Engineer: What surface of the target does this antibody Fv cover?

Analyst: A patch of strands and adjoining loops that mixes aromatic and charged side chains. It belongs to an (S)-ureidoglycine aminohydrolase cupin domain-containing protein from Actinomycetota.

Engineer: Here are the sequences, numbered sequentially along each chain rather than by an antibody scheme.

Target: MAVHGVEIWVDGANSAGIWQVSPGPSYFRQDENEVIYVLSGRMTVTPDGGEPLDVGAGDIAVFPLGWAGSWVIHETLRKVYITFG

Starting Fv: VH: QVQLVESGGGVVRPGRSLRLSCAASGFIFSLTDMNWVRQAPGKGLEWVAYISDDGSEKYYRDSVKGRFTISRDDSKNTLYLQMNSLRTEDTAVYYCARSTPIYSKHQLIPDAIDVWGLGTTVTVSS VL: DIVMTQSPLSLSVTPGEPASISCRSSQSLVNSNGYTVLDWYLQKPGHSPQLLIYLVSKRLSGVPDRFSGSGSGTEYTLKISRVEAEDVGVYYCMQGLQHPYTFGQGTKLEIK

Co-folded model of the target and the binder:
């Protein structure tokens, strides 16, 4: 997966920016709260023990601190993100 | 729900072999690292072996090197531990355990062991 | 191998009172990216271990805020501000910096 990003704003533990990722799966646990707004692309997000959810352009998604699961990127995904502690 | 269920434990004499299995469900097994951790009766936790998500890296504690082999079959969502030349000191409950990457500020950081199975008991006695 | 040493190995606490468990490592647990790879686990009686705190001080989601972790260098502490009956069990620190991963000996917490 190829990743490109621009950090637009940082204030201590809080940040905002734009991120882009090419197709592919990844698995992780969030170490911070994150809210995203998807500008383009499409993915399936599957929380541990939960049901898959399709997320695409125009959607807002929230990944609370401690969230664990997978992102499967189907089409290059570009998002605005906000992270906070 | 995320679940790890071990099987294959039993009572055997020293020098024999056992193969432990761990069935995984509720997560994408092929994207995670896996561990075996054991606990002798009345004793603490002891890490035994590790295998990376793609199977390219394996590590063992010194006392089991050459005797134990960790492996995975991603098509069956199953982790294995082949235990050869068993000794009385290998008597323990064996736990299957998942490691997941931690995501912080768009960086992946060291794995944490976050999900443990129920354990399977191995008893090696003469 | 990195040696992890816990103290005390056992403690008995009156409900509602604080508890403190120490963990010492034989070397620094800081990795090349500046993370200190020290985790805390609880094993309740009859159960598998469960992760409580990772990277010294970060609580796993769902862990009550009465649990806190601190420390640096080679010395680390797990504190429970007000012990409850459900906190009974054996607590382990673990270093995840390098293989072999190693645990402390465990600290058994009991209610008086």
């Amino acid at each position: 997966m190829a990743v490109h990003g621009v950090e637009i704003w940082v204030d201590g533990a809080n940040s905002a920016g734009i991120w882009q990722v090419s197709p592919g799966p990844s698995y992780f646990r969030q170490d911070e709260n994150e809210v995203i707004y998807v500008l383009s692309g499409r993915m399936t997000v599957t929380p541990d023990g939960g049901e898959p959810l399709d997320v695409g352009a125009g959607d807002i998604a929230v990944f609370p601190l401690g969230w664990a699961g997978s992102w499967v990127i189907h089409e290059t995904l570009r998002k605005v993100y906000i992270t906070f502690g | 729900q995320v679940q790890l269920v071990e099987s294959g434990g039993g009572v055997v004499r020293p020098g024999r072999s056992l193969r432990l299995s761990c069935a995984a469900s509720g997560f994408i097994f092929s994207l995670t690292d896996m561990n075996w951790v054991r606990q002798a009766p009345g004793k603490g936790l002891e890490w035994v072996a590790y295998i990376s998500d793609d199977g390219s890296e394996k590590y063992y504690r010194d006392s089991v090197k050459g005797r134990f082999t960790i492996s995975r079959d991603d098509s069956k969502n199953t982790l294995y531990l082949q235990m050869n030349s068993l000794r009385t000191e290998d008597t323990a409950v064996y736990y299957c355990a998942r490691s997941t990457p931690i995501y912080s500020k768009h960086q992946l950081i060291p794995d944490a062991i976050d999900v443990w199975g129920l354990g399977t008991t191995v008893t090696v006695s003469s | 191998d990195i040696v992890m040493t816990q103290s005390p190995l056992s403690l008995s606490v009156t409900p509602g009172e604080p508890a403190s468990i120490s963990c010492r490592s034989s070397q620094s647990l800081v990795n090349s990216n500046g993370y200190t790879v020290l985790d805390w686990y609880l094993q309740k009686p009859g159960h598998s271990p469960q992760l409580l705190i990772y990277l010294v001080s970060k609580r796993l989601s769902g862990v009550p805020d009465r649990f806190s972790g601190s420390g640096s260098g080679t010395e680390y502490t797990l504190k429970i501000s007000r012990v409850e009956a459900e906190d009974v069990g054996v607590y382990y620190c673990m270093q995840g910096l390098q293989h072999p991963y190693t645990f402390g000996q465990g600290t058994k917490l009991e209610i008086k």

Analyst: Every structure and binding outcome here is computed, and none is measured. Each mutant is built on, and compared with, the best design so far, which I call the parent.

Engineer: Before I put heavy-chain I28F/H106W on the order sheet, does it hurt binding?

Analyst: Yes, predicted binding suffers. The swaps put larger aromatic side chains into CDR-H1 and CDR-H3. Neither parent nor mutant has a reliable placement on the target, so contacts cannot explain the loss or separate the swaps.

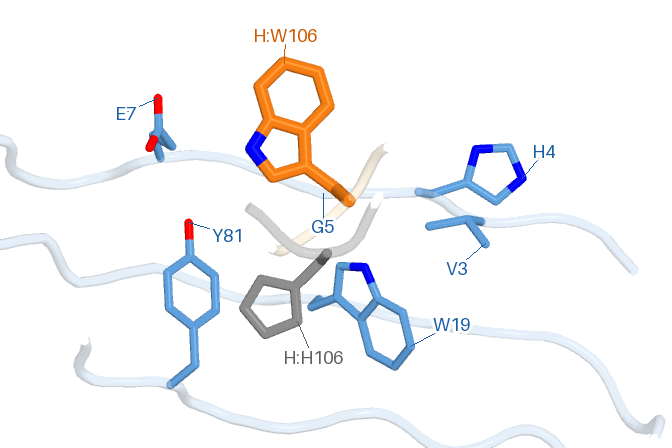
Heavy-chain H106W near target Trp19 and Tyr81, with the parent laid onto the mutant's pose, the old side chain gray, the new one orange and target residues blue. The close-ups each come from a single predicted structure, whose polar contacts are dashed; the text counts only contacts that most of the models share.

Engineer: Is heavy-chain H106F something I'd regret ordering?

Analyst: Probably; modelled binding gets worse. Phenylalanine keeps a ring but lacks histidine's hydrogen-bonding nitrogens. That may matter, though the binding geometry is too uncertain to tell.

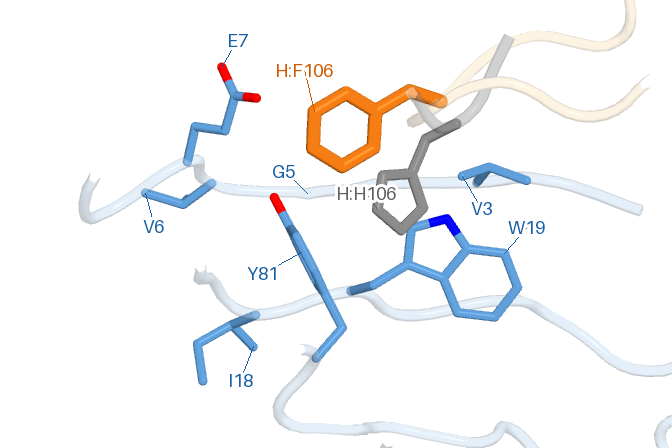
Heavy-chain H106F with target Glu7, Trp19 and Tyr81.

Engineer: Does heavy-chain T100Q/H106G impair binding?

Analyst: Yes, it is predicted to. One CDR-H3 side chain grows longer and another disappears, freeing the backbone. With no trustworthy pose I cannot blame either swap, and the start remains the parent.

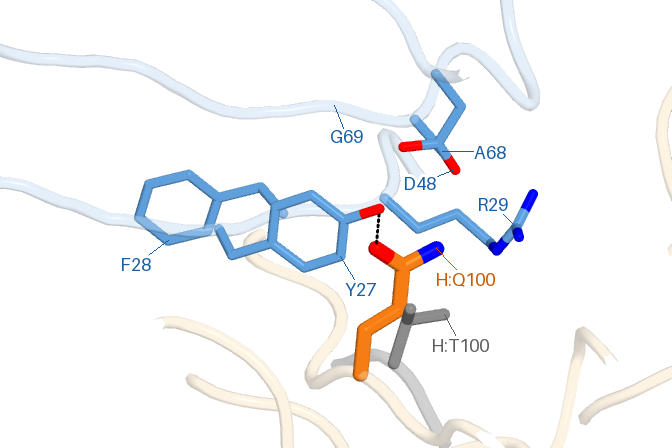
Heavy-chain T100Q with target Tyr27, Phe28 and Arg29.

Engineer: How does heavy-chain R98W stack up against the parent?

Analyst: Behind it, in the predictions. A positive charge at the base of CDR-H3 gives way to a bulky neutral ring. The placement is still unresolved, so no particular contact accounts for the result.

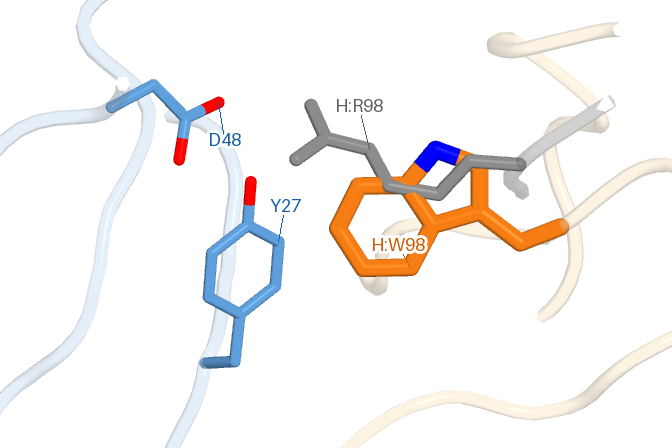
Heavy-chain R98W with target Tyr27 and Asp48.

Engineer: Does heavy-chain H106Q/A112I outperform the parent?

Analyst: Yes, its predicted binding is far better, and the complex now has a well-defined pose. Heavy-chain Gln106 lies against target Trp19 and Tyr81 and hydrogen-bonds to target Glu34 and Lys79. Its amide both donates and accepts hydrogen bonds, which suits that acid and base. Heavy-chain Ile112 only grazes target Arg29, but this mutant alone cannot divide the credit. Both swaps carry forward.

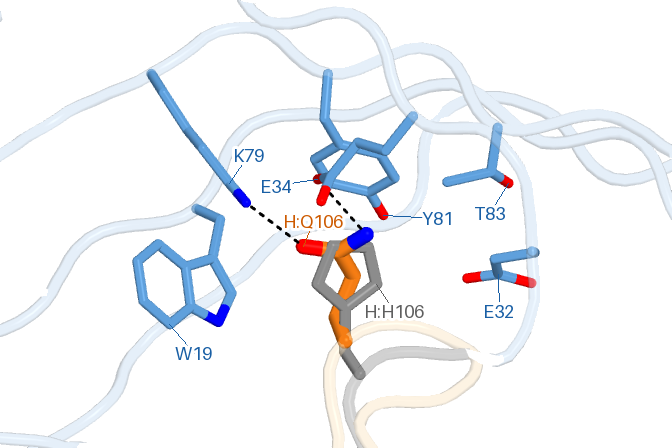
Heavy-chain H106Q with target Trp19, Glu34, Lys79 and Tyr81.

Engineer: Before I order the reversal, heavy-chain Q106H, does it hurt binding?

Analyst: Yes, computed binding suffers. Histidine reaches the same target partners, but heavy-chain Leu108 loses its contact with target Phe28. Perhaps the flexible glutamine satisfies this site while letting the neighbouring loop sit better, and it stays. This mutant differs from the start only by heavy-chain Ile112 yet has a defined pose, which suggests that isoleucine contributes too.

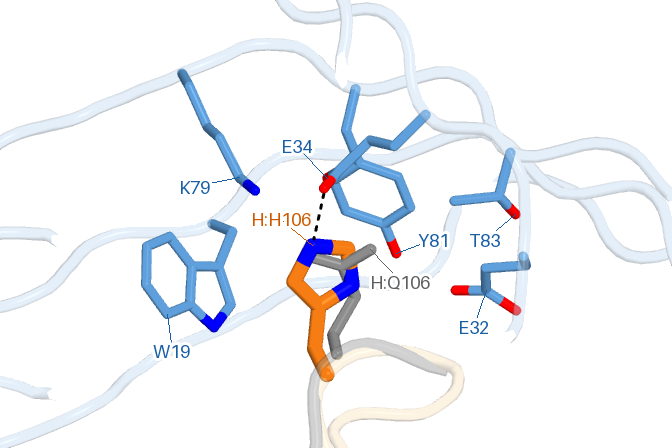
Heavy-chain Q106H with target Trp19, Glu34, Lys79 and Tyr81.

Engineer: Would I regret ordering heavy-chain I102D?

Analyst: Probably; predicted binding gets far worse. Heavy-chain Ile102 rests against target Asp31, and with aspartate there the complex no longer has a dependable pose. The likely cause is that a nonpolar contact is lost and two negative charges are brought together.

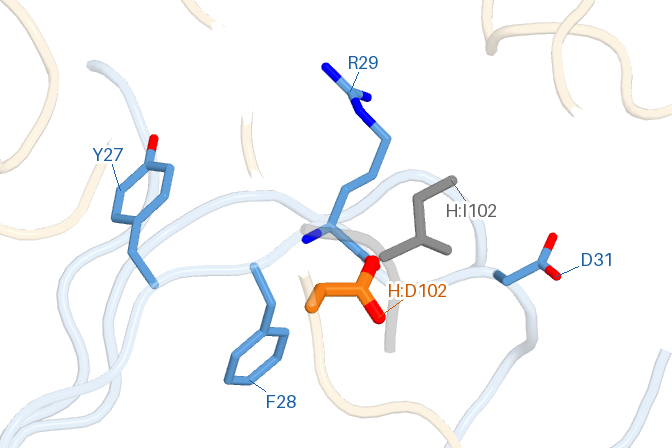
Heavy-chain I102D near target Arg29 and Asp31, with the mutant laid onto the parent's pose.

Engineer: Does heavy-chain T100V impair binding?

Analyst: No, it improves modelled binding. Threonine touches target Tyr27, Phe28 and Arg29, while valine keeps only Tyr27. Elsewhere, heavy-chain Tyr103 gains contact with target Gln30 and heavy-chain Asp114 with target Arg29, though heavy-chain Arg98 stops leaning on target Tyr27. Trading a hydroxyl for a methyl at nearly the same size may suit the aromatic neighbour and let the loop resettle. Valine joins the parent.

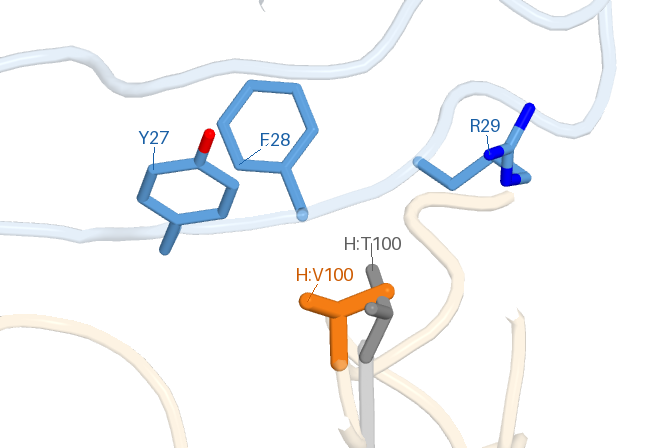
Heavy-chain T100V with target Tyr27, Phe28 and Arg29.

Engineer: How does heavy-chain I113L compare with that parent?

Analyst: Roughly level in predicted binding. Neither isomer makes lasting contact with the target, and both are similarly hydrophobic. Light-chain Lys58 loses its packing against target Asp31 at no evident cost. The parent keeps isoleucine.

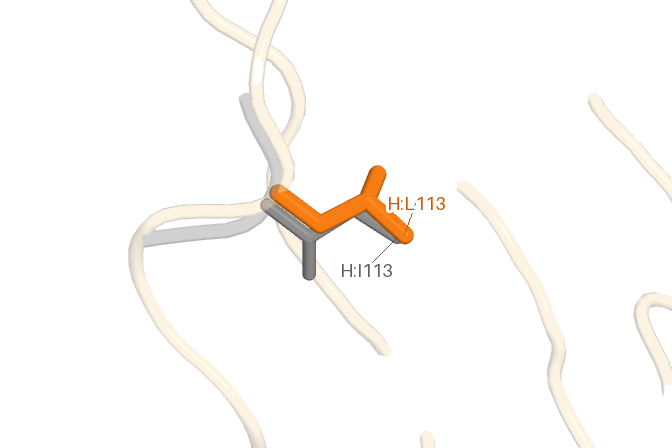
Heavy-chain I113L, with no target residue close enough to draw.

Engineer: Does heavy-chain T32V outperform the parent?

Analyst: No, they are predicted to perform alike. Either side chain at this CDR-H1 position sits against target Tyr27, so their shared branched shape seems sufficient. The same exchange that helps at heavy-chain position 100 brings nothing here and is not kept.

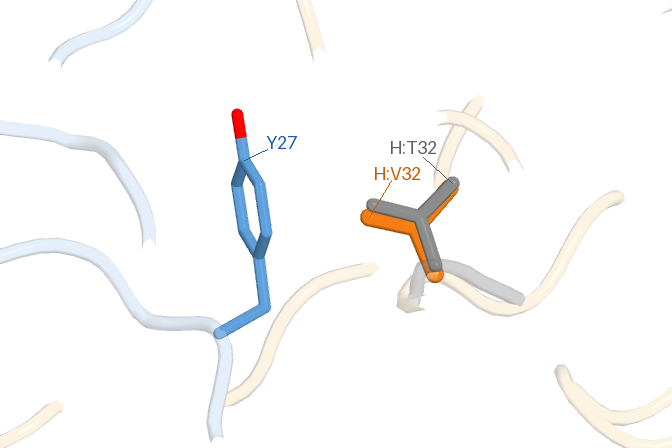
Heavy-chain T32V with target Tyr27.

Engineer: Before light-chain Y54L goes on the order sheet, does it hurt binding?

Analyst: No, it is essentially neutral in the model. This framework tyrosine both touches and hydrogen-bonds to target Asp31, and leucine keeps the touch without the bond. Heavy-chain Val100 gains contact with target Phe28, while heavy-chain Ile28 loses target Thr46 and heavy-chain Pro101 loses target Tyr27 and Phe28. The contacts do not show why those losses cost so little. Tyrosine stays.

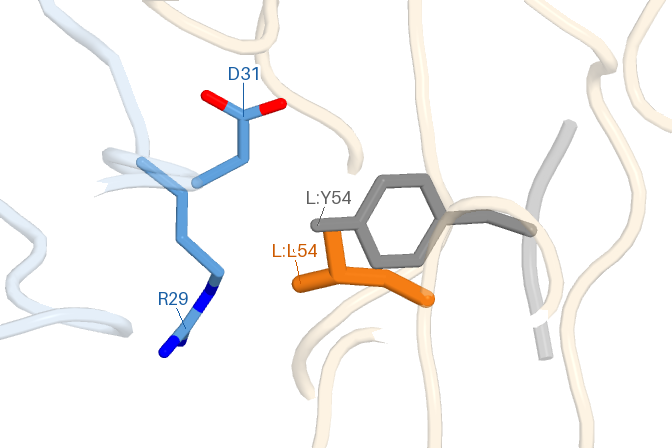
Light-chain Y54L with target Arg29 and Asp31.

Engineer: Is heavy-chain T32L/Q106F one I'd regret?

Analyst: Probably; computed binding falls steeply. Heavy-chain Leu32 still meets target Tyr27. Heavy-chain Phe106 lies against target Gly5, Glu7 and Trp19, giving up Tyr81 and the hydrogen bonds to Glu34 and Lys79. Heavy-chain Ser104 also lets go of target Asp31, and new packing around target Tyr27, Phe28 and Arg29 does not compensate. I suspect the lost polar bonds, but the larger leucine could share the blame.

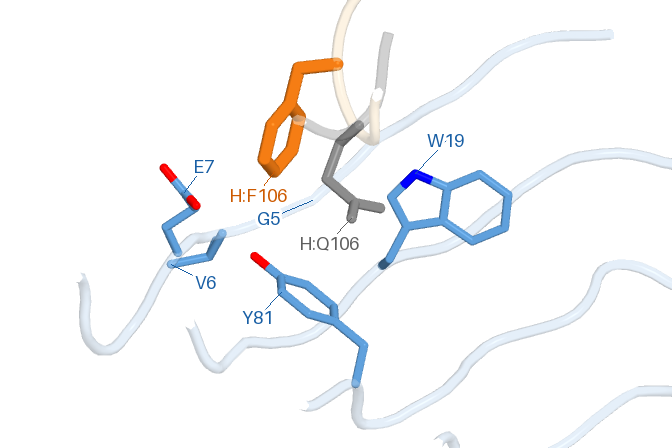
Heavy-chain Q106F near target Gly5, Glu7 and Trp19, with the parent laid onto the mutant's pose.

Engineer: Does light-chain Y54I impair binding?

Analyst: No, predicted binding is left intact. Isoleucine only brushes target Asp31 and cannot replace tyrosine's hydrogen bond. Heavy-chain Val100 gains target Phe28, while heavy-chain Ile102 and Ser104 lose packing against target Arg29 and Asp31, respectively. Together with the leucine mutant, this suggests the tyrosine's bond is dispensable. The parent is unchanged.

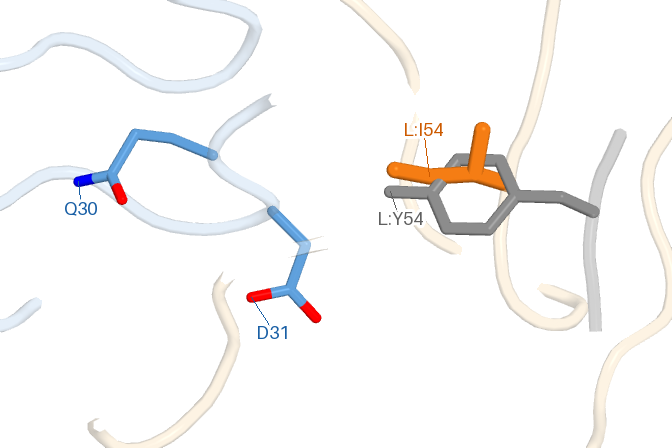
Light-chain Y54I with target Gln30 and Asp31.

Engineer: Where does heavy-chain P101R stand against the parent?

Analyst: Far behind it in modelled binding. Proline nestles against target Tyr27 and Phe28 while its backbone hydrogen-bonds to that of target Arg29. Arginine keeps the backbone bond but loses both aromatic contacts. Proline's compact ring probably supplies a close fit and stiffens CDR-H3, which a long, charged side chain would not.

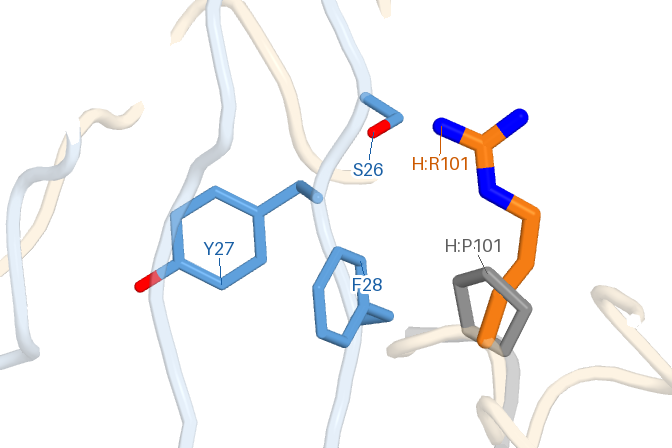
Heavy-chain P101R with target Ser26, Tyr27 and Phe28.

Engineer: Does heavy-chain G26T/Q106A outperform the parent?

Analyst: No, it is predicted to underperform by a wide margin. In CDR-H1, Thr26 preserves glycine's backbone bond with target Gly49. Heavy-chain Ala106 still touches target Trp19 but loses Tyr81 and the bonds to Glu34 and Lys79, and heavy-chain Ile102 slips off target Arg29. The missing amide is the likelier cause, although the swaps are not separated.

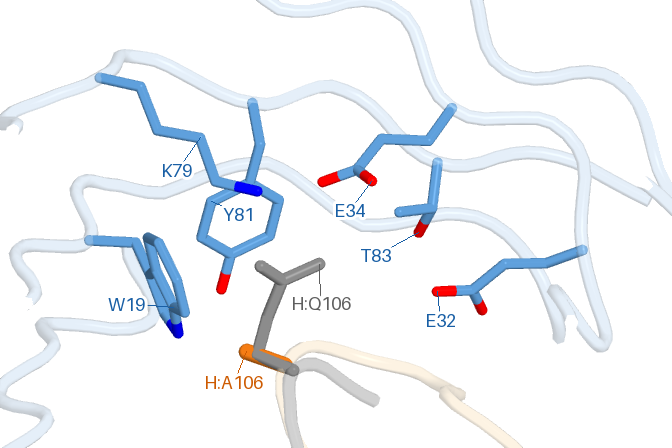
Heavy-chain Q106A with target Trp19, Glu34, Lys79 and Tyr81.

Engineer: Before I order heavy-chain I109G, tell me: does it hurt binding?

Analyst: No, it actually helps predicted binding, and it carries forward. Neither residue holds a consistent contact with the target, so contacts do not explain the gain. Glycine may let CDR-H3 turn more comfortably, but that is conjecture.

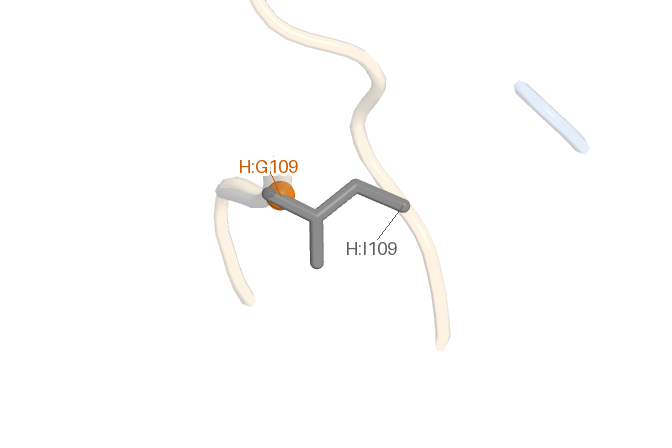
Heavy-chain I109G, with no target residue near enough to show.

Engineer: Would I regret heavy-chain K105G?

Analyst: Not really; expected binding is about unchanged. This CDR-H3 position hydrogen-bonds to target Glu32 through its backbone, which glycine also does. The positive side chain appears to add little despite the nearby acid. The parent retains lysine.

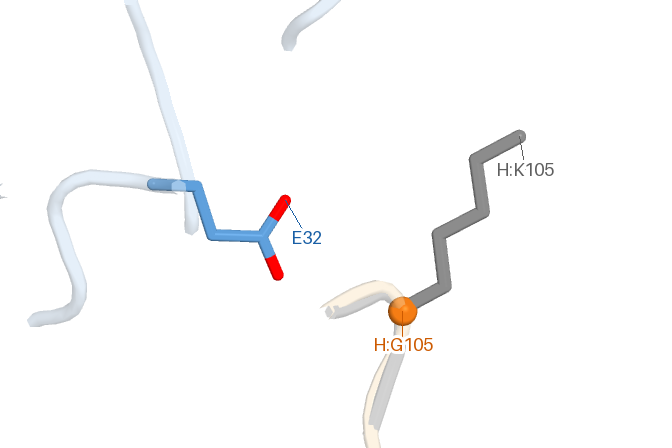
Heavy-chain K105G with target Glu32.

Engineer: Does heavy-chain V100D/K105N impair binding?

Analyst: Yes, predicted binding is severely impaired. Heavy-chain Asn105 keeps the backbone bond to target Glu32. Heavy-chain Asp100 still meets target Tyr27 but brings its negative charge close to target Asp48. Heavy-chain Phe27 and Arg98 gain packing against that tyrosine as heavy-chain Ile28 loses it, and heavy-chain Gln106 loses its backbone bond to target Trp19. Since position 105 tolerates glycine, repulsion at position 100 is the more plausible cause, though asparagine is not examined alone.

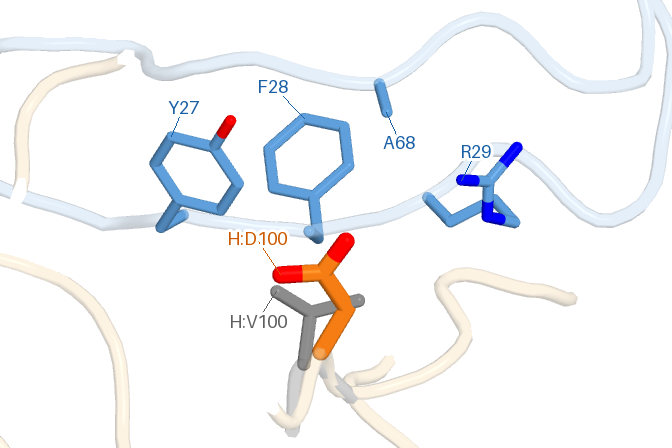
Heavy-chain V100D with target Tyr27, Phe28 and Arg29.

Engineer: Which design comes out best overall?

Analyst: The one carrying heavy-chain T100V/H106Q/I109G/A112I. It is predicted to bind far better than the start, with a confidently modelled interface.

Its sequence: VH: QVQLVESGGGVVRPGRSLRLSCAASGFIFSLTDMNWVRQAPGKGLEWVAYISDDGSEKYYRDSVKGRFTISRDDSKNTLYLQMNSLRTEDTAVYYCARSVPIYSKQQLGPDIIDVWGLGTTVTVSS VL: DIVMTQSPLSLSVTPGEPASISCRSSQSLVNSNGYTVLDWYLQKPGHSPQLLIYLVSKRLSGVPDRFSGSGSGTEYTLKISRVEAEDVGVYYCMQGLQHPYTFGQGTKLEIK

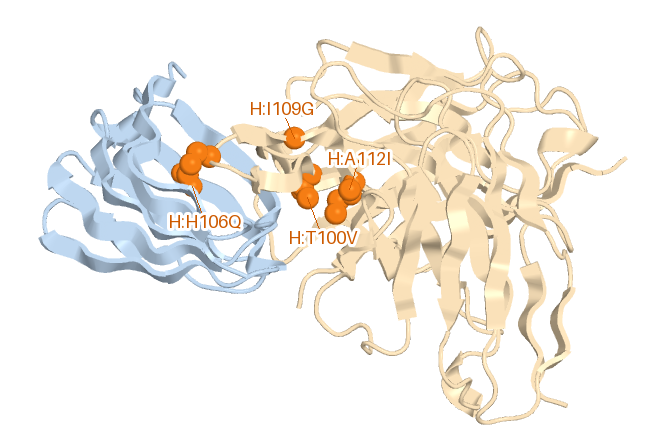
The whole final complex, with the target pale blue, the binder pale orange and the side chains that differ from the start as orange spheres.

Engineer: So what does this target want from a binder?

Analyst: The predictions favor an interface led by heavy-chain CDR-H3. Glutamine is preferred at position 106, where it can lie against target Trp19 and Tyr81 while bonding to Glu34 and Lys79. Nonpolar heavy-chain Val100, Pro101 and Ile102 follow the target from Tyr27 to Asp31, secured by backbone bonds from heavy-chain Pro101 and Tyr103. Glycine is favored at heavy-chain position 109, and probably isoleucine at 112, perhaps for loop shape.

Around that core, the model places salt bridges from heavy-chain Arg98 to target Asp48, heavy-chain Asp114 to target Arg29, and light-chain Lys58 to target Asp31. Heavy-chain positions 32, 105 and 113 and light-chain position 54 tolerate the single swaps examined.

On the heavy chain, the predictions argue against aspartate at 102, and probably at 100, where target acids lie close. They also disfavor trading Pro101 for arginine or Arg98 for tryptophan, and every mutant with an aromatic or tiny residue swapped in at 106 falls behind its parent.